Interviewer: The binder, an antibody Fv, covers a surface of strands and loops, edged by a helix, on a phage portal protein.

The target sequence: MSAAACILYSDVPERLLISSIRHRDGVTEADLIAFDECPFSGEITETEHGMQIAFPWPRNRTMRHAIGDWLTHHGINFTVVM

The starting heavy (HC) and light (LC) chains: VH: QVQLVQSGAEVKKPGSSVKVSCKASGGSYSNYYISWVRQAPGQGLEWMGWIRLFSGETNYAQKFQGRVIITADESSNTAYMELNSLKSEDTAVYYCAKLDHLDPRGRVRDGGAAFDIWGQGTMVTVSS VL: DIVLTQTPLSLPVSLGDQASISCRSSQSAVGKYGNTYLHWYLQKPGQSPKLLIYKVSNRFSGVPDRFSGSGSGTDFTLKISRVEAEDLGVYFCSQLGSGGTITFGAGTKLELK

Structure prediction before any mutation:
Amino acid sequence: MSAAACILYSDVPERLLISSIRHRDGVTEADLIAFDECPFSGEITETEHGMQIAFPWPRNRTMRHAIGDWLTHHGINFTVVM
Amino acid sequence: QVQLVQSGAEVKKPGSSVKVSCKASGGSYSNYYISWVRQAPGQGLEWMGWIRLFSGETNYAQKFQGRVIITADESSNTAYMELNSLKSEDTAVYYCAKLDHLDPRGRVRDGGAAFDIWGQGTMVTVSS
Amino acid sequence: DIVLTQTPLSLPVSLGDQASISCRSSQSAVGKYGNTYLHWYLQKPGQSPKLLIYKVSNRFSGVPDRFSGSGSGTDFTLKISRVEAEDLGVYFCSQLGSGGTITFGAGTKLELK
């Protein structure tokens, strides 16, 4: 299992949601959301506590910083789940 | 724009193994799949398996289950396909291809599960 | 296992002809959310395959509008309204299966008479 950066959908600023695009993973049919200037699409899942978005949290340091910095830049709290 | 560049041609003996590399360069970061597809001389395309980048999840065609190992090295943006116990019928051009070309900057093309970018191919010849 | 049957296997044409290639699947290409995962590729002599049409009827970037795809369920067609020399080669359909597997048709060779 690879690590993920998880956020609550409700924590996403509305301005990012307005410009976002929902799409479907062409292999798993997972529900995905793509944000402007975000390096990765996030996977949306519904939980008993609301919708969650999970982004890749790569071992590659440059790629990990790209997603971590994007989240931090927009003030979005995230939890890394191993 | 992402480009896929594969390692060079190989000549192998029966019973040995081959490991072909596929380096992704250019374009934006994306959580896409790298698939391996082969084509024997004069024949059609045969899907071997894929790896989902950053998760490491793999899926193999039943025909190759147990003989193929697909891996990725995130630090070098390179996927690998290793085929073991080679036979003469494994002589083919081996392609890597990107499955699903989503732009992480928020562009969804409703394209799903299509091979939008292909490597140049790697000829593997298996002969005694 | 999904089987994709392409017809014809060889399609001789003159330049300017209309060409029509069929792909028939043993299982529906429709996913659980209504997407249809049937795609078309062209492999020109000596080249890697290139995507032409994805999800039945969507032309990939840079593909001329003389290419069109249609069909539903298990029966699909690729049409070329006026064949040009650069269209010669082998056309493959592909399908995504429910388990994330990929199947290719055997190919249709579009060639000059």

How should I read the results?

Designer: Every structure and binding outcome here is a computational prediction, not a measurement. Numbering is sequential along each chain, and residues without HC or LC are the target's. Each mutant is compared with the reference, the best design so far.

Interviewer: HC R52 forms a salt bridge with D25. What does HC R52K do?

Designer: Predicted affinity holds level, so the reference stays. Lysine only grazes D25, which suggests this bridge is dispensable when the positive charge remains.

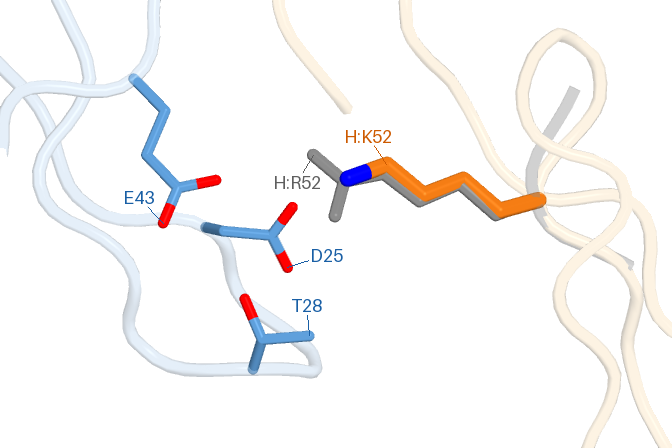
HC R52K near D25, T28 and E43, with the old side chain gray, the new one orange and target residues blue. Here and below, any dashes link polar atoms that lie close in one sampled model; the text goes by what most predictions agree on, which may be fewer bonds.

Interviewer: What about HC P104L, HC R105Y and HC A113G together?

Designer: HC P104 has no stable contact, HC R105 brushes F35, D36 and C38, and HC A113 rests on G26. The mutant scores below the reference. It has no reliable pose, so any explanation, such as a loosened CDR-H3 loop, is speculative.

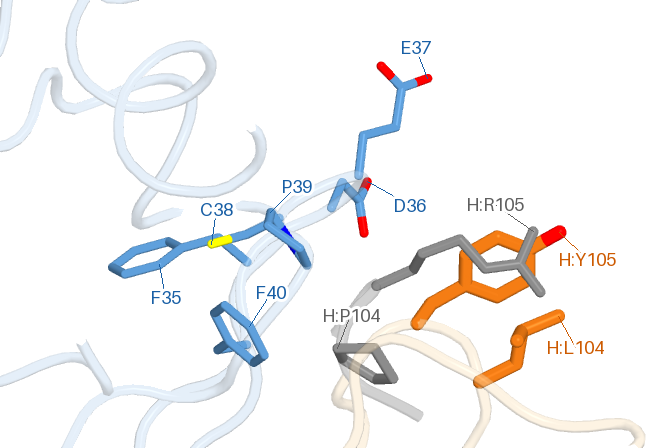
HC R105Y and HC P104L beside target residues F35 to F40.

Interviewer: LC Y33 lies against R24 and E29. How does LC Y33F fare?

Designer: It ties in the predictions and is not kept. Phenylalanine makes both contacts, so the hydroxyl seems unnecessary.

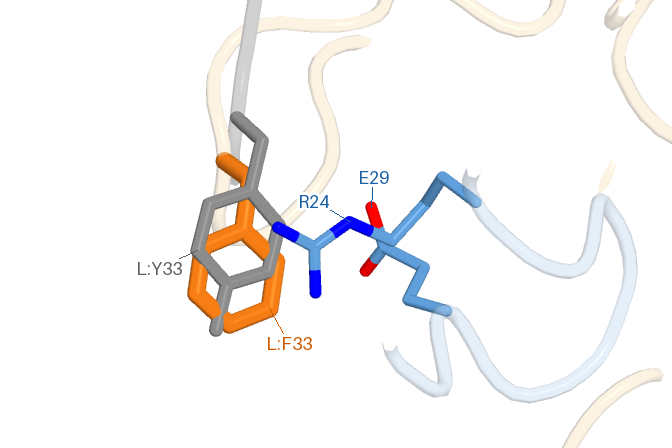
LC Y33F with R24 and E29.

Interviewer: And HC Y29F, HC Y33F and HC V108I?

Designer: HC Y29 contacts P39, F40, M63 and A66. HC Y33 hydrogen-bonds to D25 and leans on V27, while HC V108 skims H23. The result is a predicted loss, with no dependable pose. Removing the hydroxyl that bonds D25 is a possible cause.

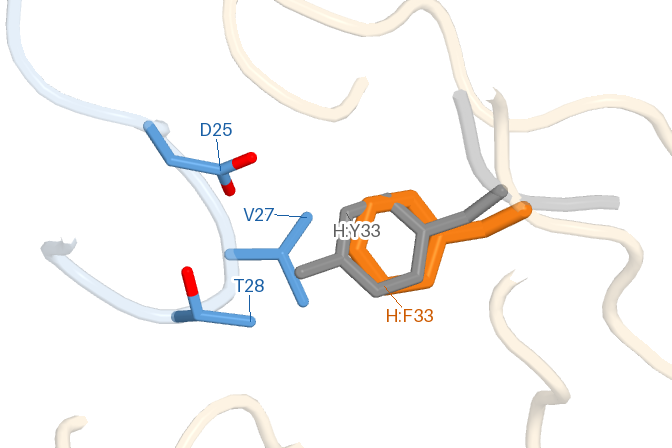
HC Y33F near D25, V27 and T28.

Interviewer: Take HC N31I, HC H101Q and HC D103L. What do the old residues touch?

Designer: HC N31 hydrogen-bonds to the S41 backbone, and the others have no lasting contact. Predicted affinity rises, and this becomes the reference. The S41 bond goes, HC Q101 brushes H23, D25, G26 and L32, and HC G111 gains a backbone bond with R24. CDR-H3 may sit better, but no single replacement can take the credit.

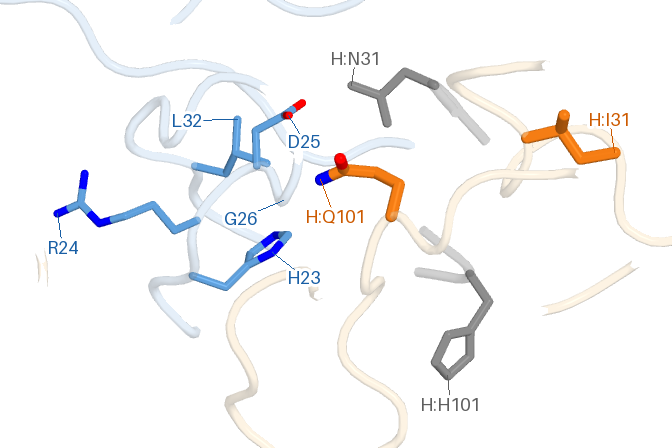
HC H101Q and HC N31I near H23 to G26 and L32, with the earlier binder overlaid on the mutant's pose.

Interviewer: HC L102 now just grazes H23. What happens with HC L102T?

Designer: There is no predicted change, and leucine stays. Threonine loses the contact, though HC Q101 gains a hydrogen bond to D25, perhaps compensating.

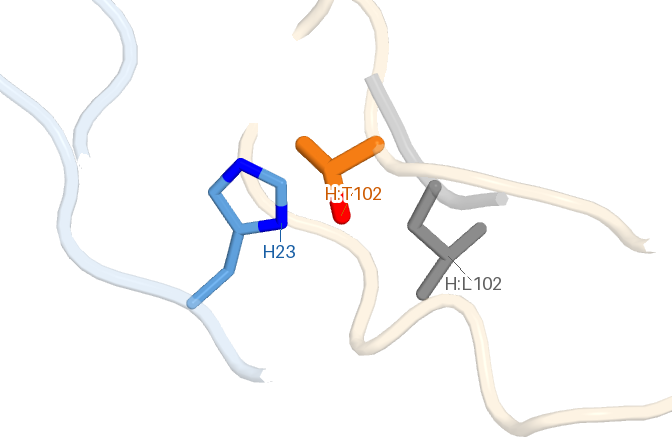
HC L102T beside H23.

Interviewer: How about HC D110Y, LC K32R and LC Y33K?

Designer: HC D110 skims H23 and R24, LC K32 has a backbone bond to E29, and LC Y33 covers R24 and E29. Predicted affinity falls. LC R32 forms a salt bridge with E29 and LC K33 with D31, but that lysine also sits near positively charged R24. Repulsion may contribute, as may the loss of HC G111's bond to R24.

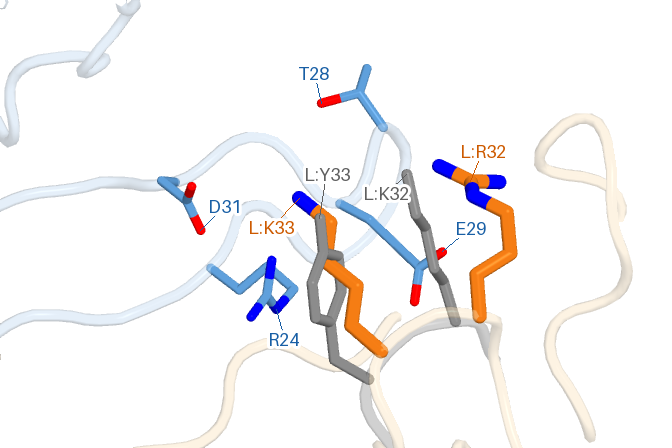
LC Y33K and LC K32R among R24, T28, E29 and D31.

Interviewer: What comes of HC S28A, HC S55E and LC Y37F?

Designer: HC S28 lightly touches M63, HC S55 has a backbone bond to S2, and LC Y37 hydrogen-bonds to E29. This mutant scores below the reference, and its placement is uncertain. Phenylalanine cannot make that E29 bond, which might matter.

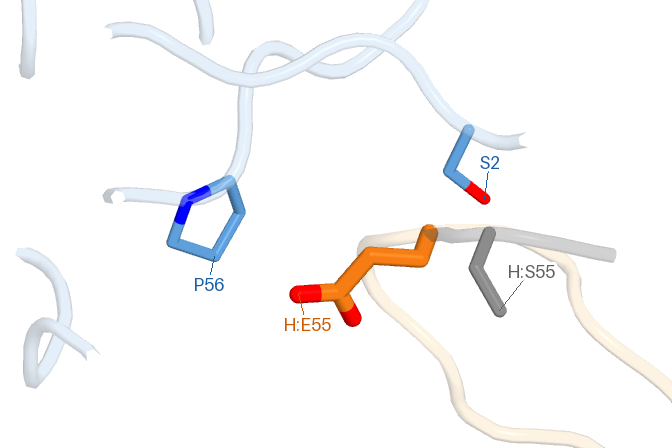
HC S55E near S2 and P56.

Interviewer: Suppose LC Y33K comes with HC P104I and LC G100S.

Designer: LC Y33 rests on R24 and E29, HC P104 grazes A34, and LC G100 grazes V27. Together they give a predicted loss. HC I104 reaches P39 and LC S100 bonds to the V27 backbone, but lysine again lies near R24. That repulsion or the missing proline could outweigh the added contacts.

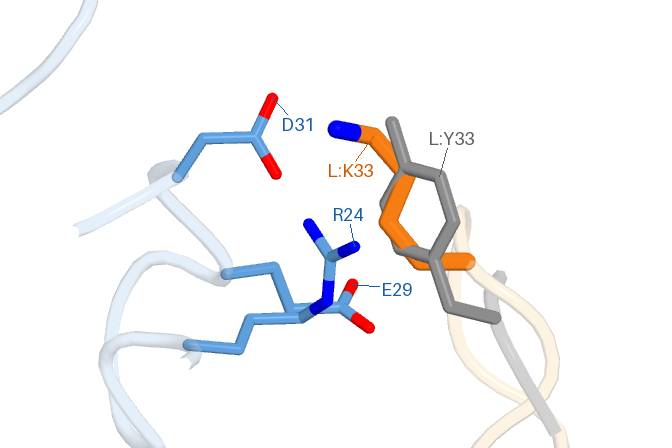
LC Y33K with R24, E29 and D31.

Interviewer: And HC Y33F with HC L102N and LC Y37N?

Designer: HC Y33 hydrogen-bonds to D25, LC Y37 to E29, and HC L102 brushes H23. Predicted affinity falls sharply, leaving no trustworthy pose. Losing both tyrosine bonds to acidic residues may be responsible, though neither is tested alone.

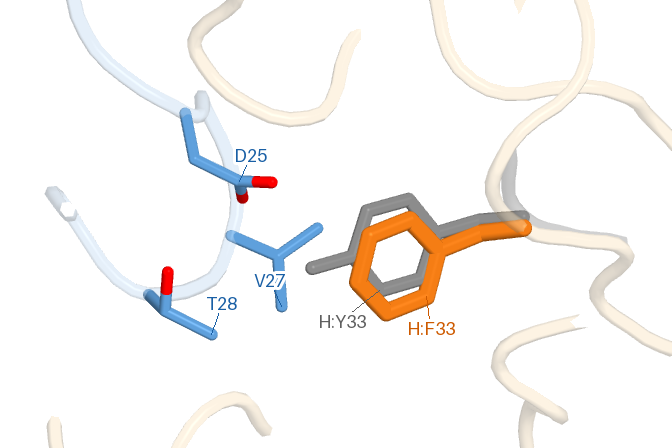
HC Y33F near D25, V27 and T28, with the mutant overlaid on the reference pose.

Interviewer: What do HC S28T, HC I31N and LC G31R do?

Designer: HC S28 skims M63, HC I31 has no regular partner, and LC G31 skims E29. The mutant scores above the reference and replaces it. LC R31 forms a salt bridge with E29 and bonds to the G26 and V27 backbones, plausibly because its long, positive side chain suits this acidic loop. HC N31 regains S41, and HC Q101 bonds to H23 and G26, so the credit may be shared.

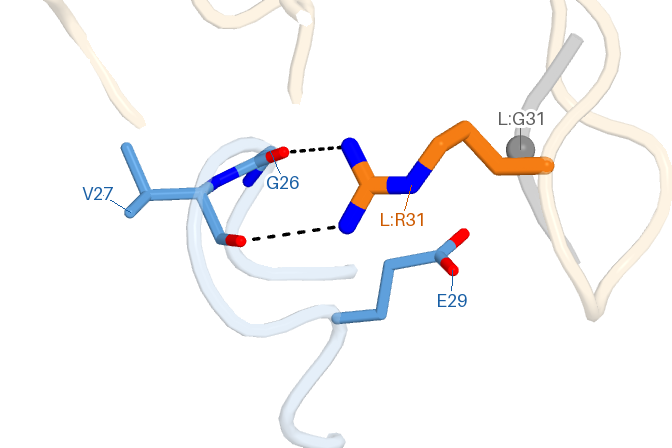
LC G31R beside G26, V27 and E29.

Interviewer: HC L102 now presses against H23. What about HC L102G?

Designer: That brings a predicted loss. Glycine makes a backbone bond to H23, but HC Q101's bond to G26 and LC K32's to E29 disappear. Since threonine is tolerated earlier, I suspect glycine makes the loop too flexible.

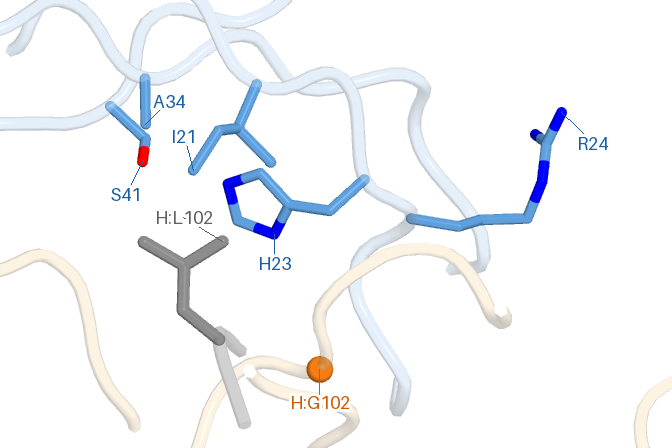
HC L102G near I21, H23, R24, A34 and S41.

Interviewer: How do HC R109D, LC R31F and LC Y33W fare?

Designer: HC R109 brushes I21, R22 and H23, LC R31 holds G26, V27 and E29, and LC Y33 meets R24 and E29. The mutant scores far below the reference, with no reliable placement. Phenylalanine cannot reproduce arginine's polar bonds, and trading a positive charge for a negative one in CDR-H3 may hurt too.

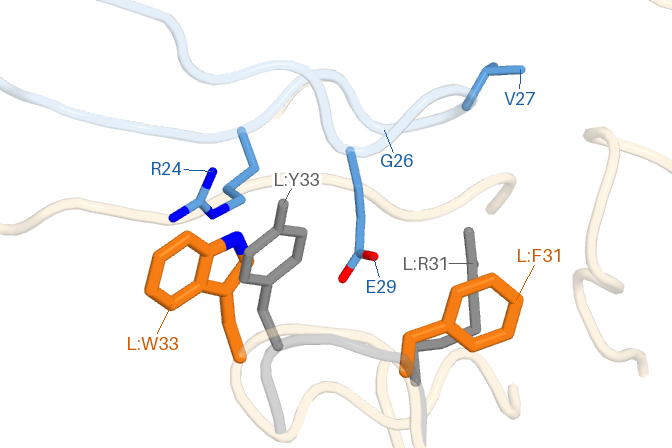
LC R31F and LC Y33W with R24, G26, V27 and E29.

Interviewer: LC L38 has no consistent target contact. What does LC L38F do?

Designer: It yields a predicted gain and becomes the reference. Phenylalanine also stays clear of the target, so the contacts don't explain this. It might support CDR-L1 from within.

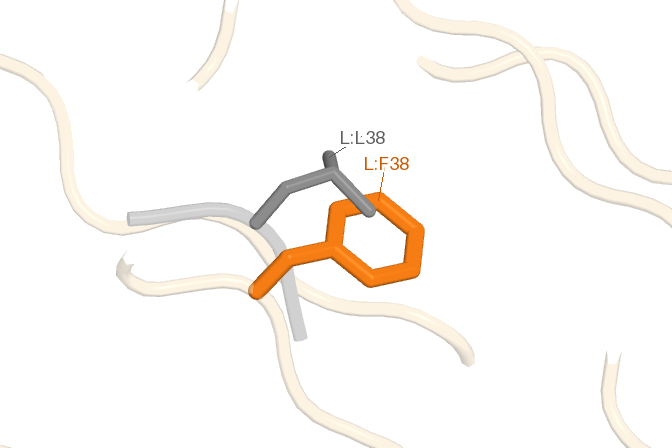
LC L38F, with no target residue close enough to draw.

Interviewer: HC P104 lacks a stable contact too. What about HC P104I alone?

Designer: Predicted affinity falls. Isoleucine finds no partner, and LC K32 loses its bond to E29. Proline's rigidity may shape CDR-H3, which fits the losses in both earlier mutants that replace it.

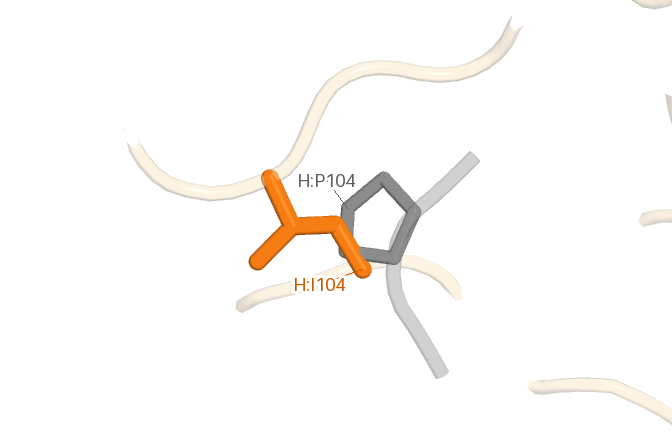
HC P104I, with the earlier binder overlaid on the mutant's pose and no target residue close enough to draw.

Interviewer: And HC L102G in this reference, where leucine still rests on H23?

Designer: The predicted loss is large. Glycine again bonds to H23 through its backbone, and contacts even appear elsewhere, so they offer little explanation. Loop flexibility remains my guess.

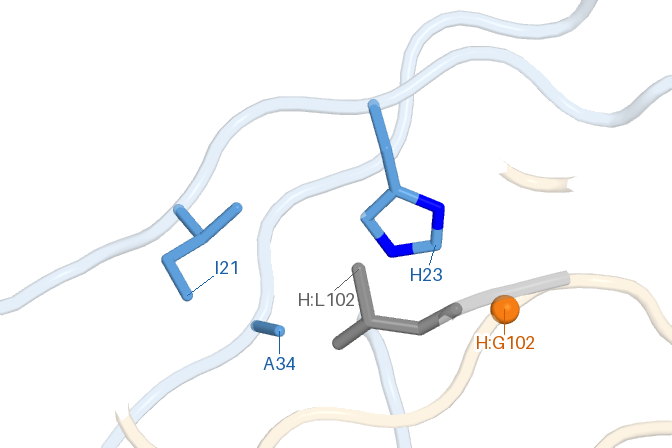
HC L102G near I21, H23 and A34.

Interviewer: Which design is best overall?

Designer: The one carrying HC S28T, HC H101Q, HC D103L, LC G31R and LC L38F. Its predicted affinity is far above the starting design's, though the modelled interface is only moderately certain.

Its sequence: VH: QVQLVQSGAEVKKPGSSVKVSCKASGGTYSNYYISWVRQAPGQGLEWMGWIRLFSGETNYAQKFQGRVIITADESSNTAYMELNSLKSEDTAVYYCAKLDQLLPRGRVRDGGAAFDIWGQGTMVTVSS VL: DIVLTQTPLSLPVSLGDQASISCRSSQSAVRKYGNTYFHWYLQKPGQSPKLLIYKVSNRFSGVPDRFSGSGSGTDFTLKISRVEAEDLGVYFCSQLGSGGTITFGAGTKLELK

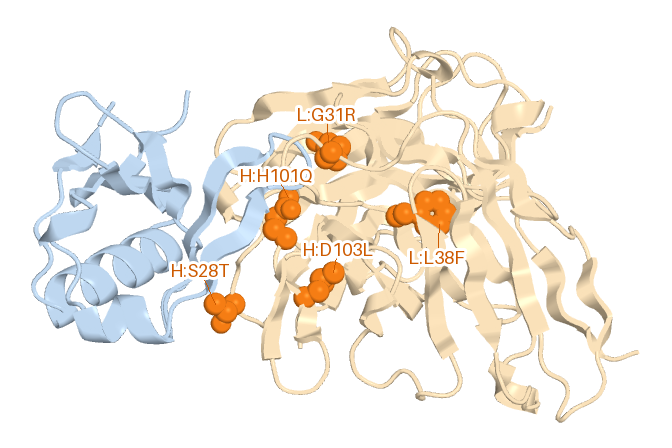
The final complex, with the target pale blue, the binder pale orange and side chains differing from the start as orange spheres.

Interviewer: What does this target want from a binder?

Designer: The predictions favor hydrogen-bond donors and positive charge around D25 and E29: tyrosine at HC 33, arginine or lysine at HC 52, and arginine at LC 31, with HC Q101 bonding to H23 and G26. Aromatic rings cover the rest, with HC Y29 and HC F54 on the F40 and M63 patch, HC W50 on V27, and tyrosine or phenylalanine at LC 33 against R24. Away from the contacts, they favor proline at HC 104 and phenylalanine at LC 38.

They disfavor glycine at HC 102. Less certainly, since these replacements come only in groups, they also disfavor lysine beside R24 and removing the tyrosine hydroxyls at HC 33 and LC 37.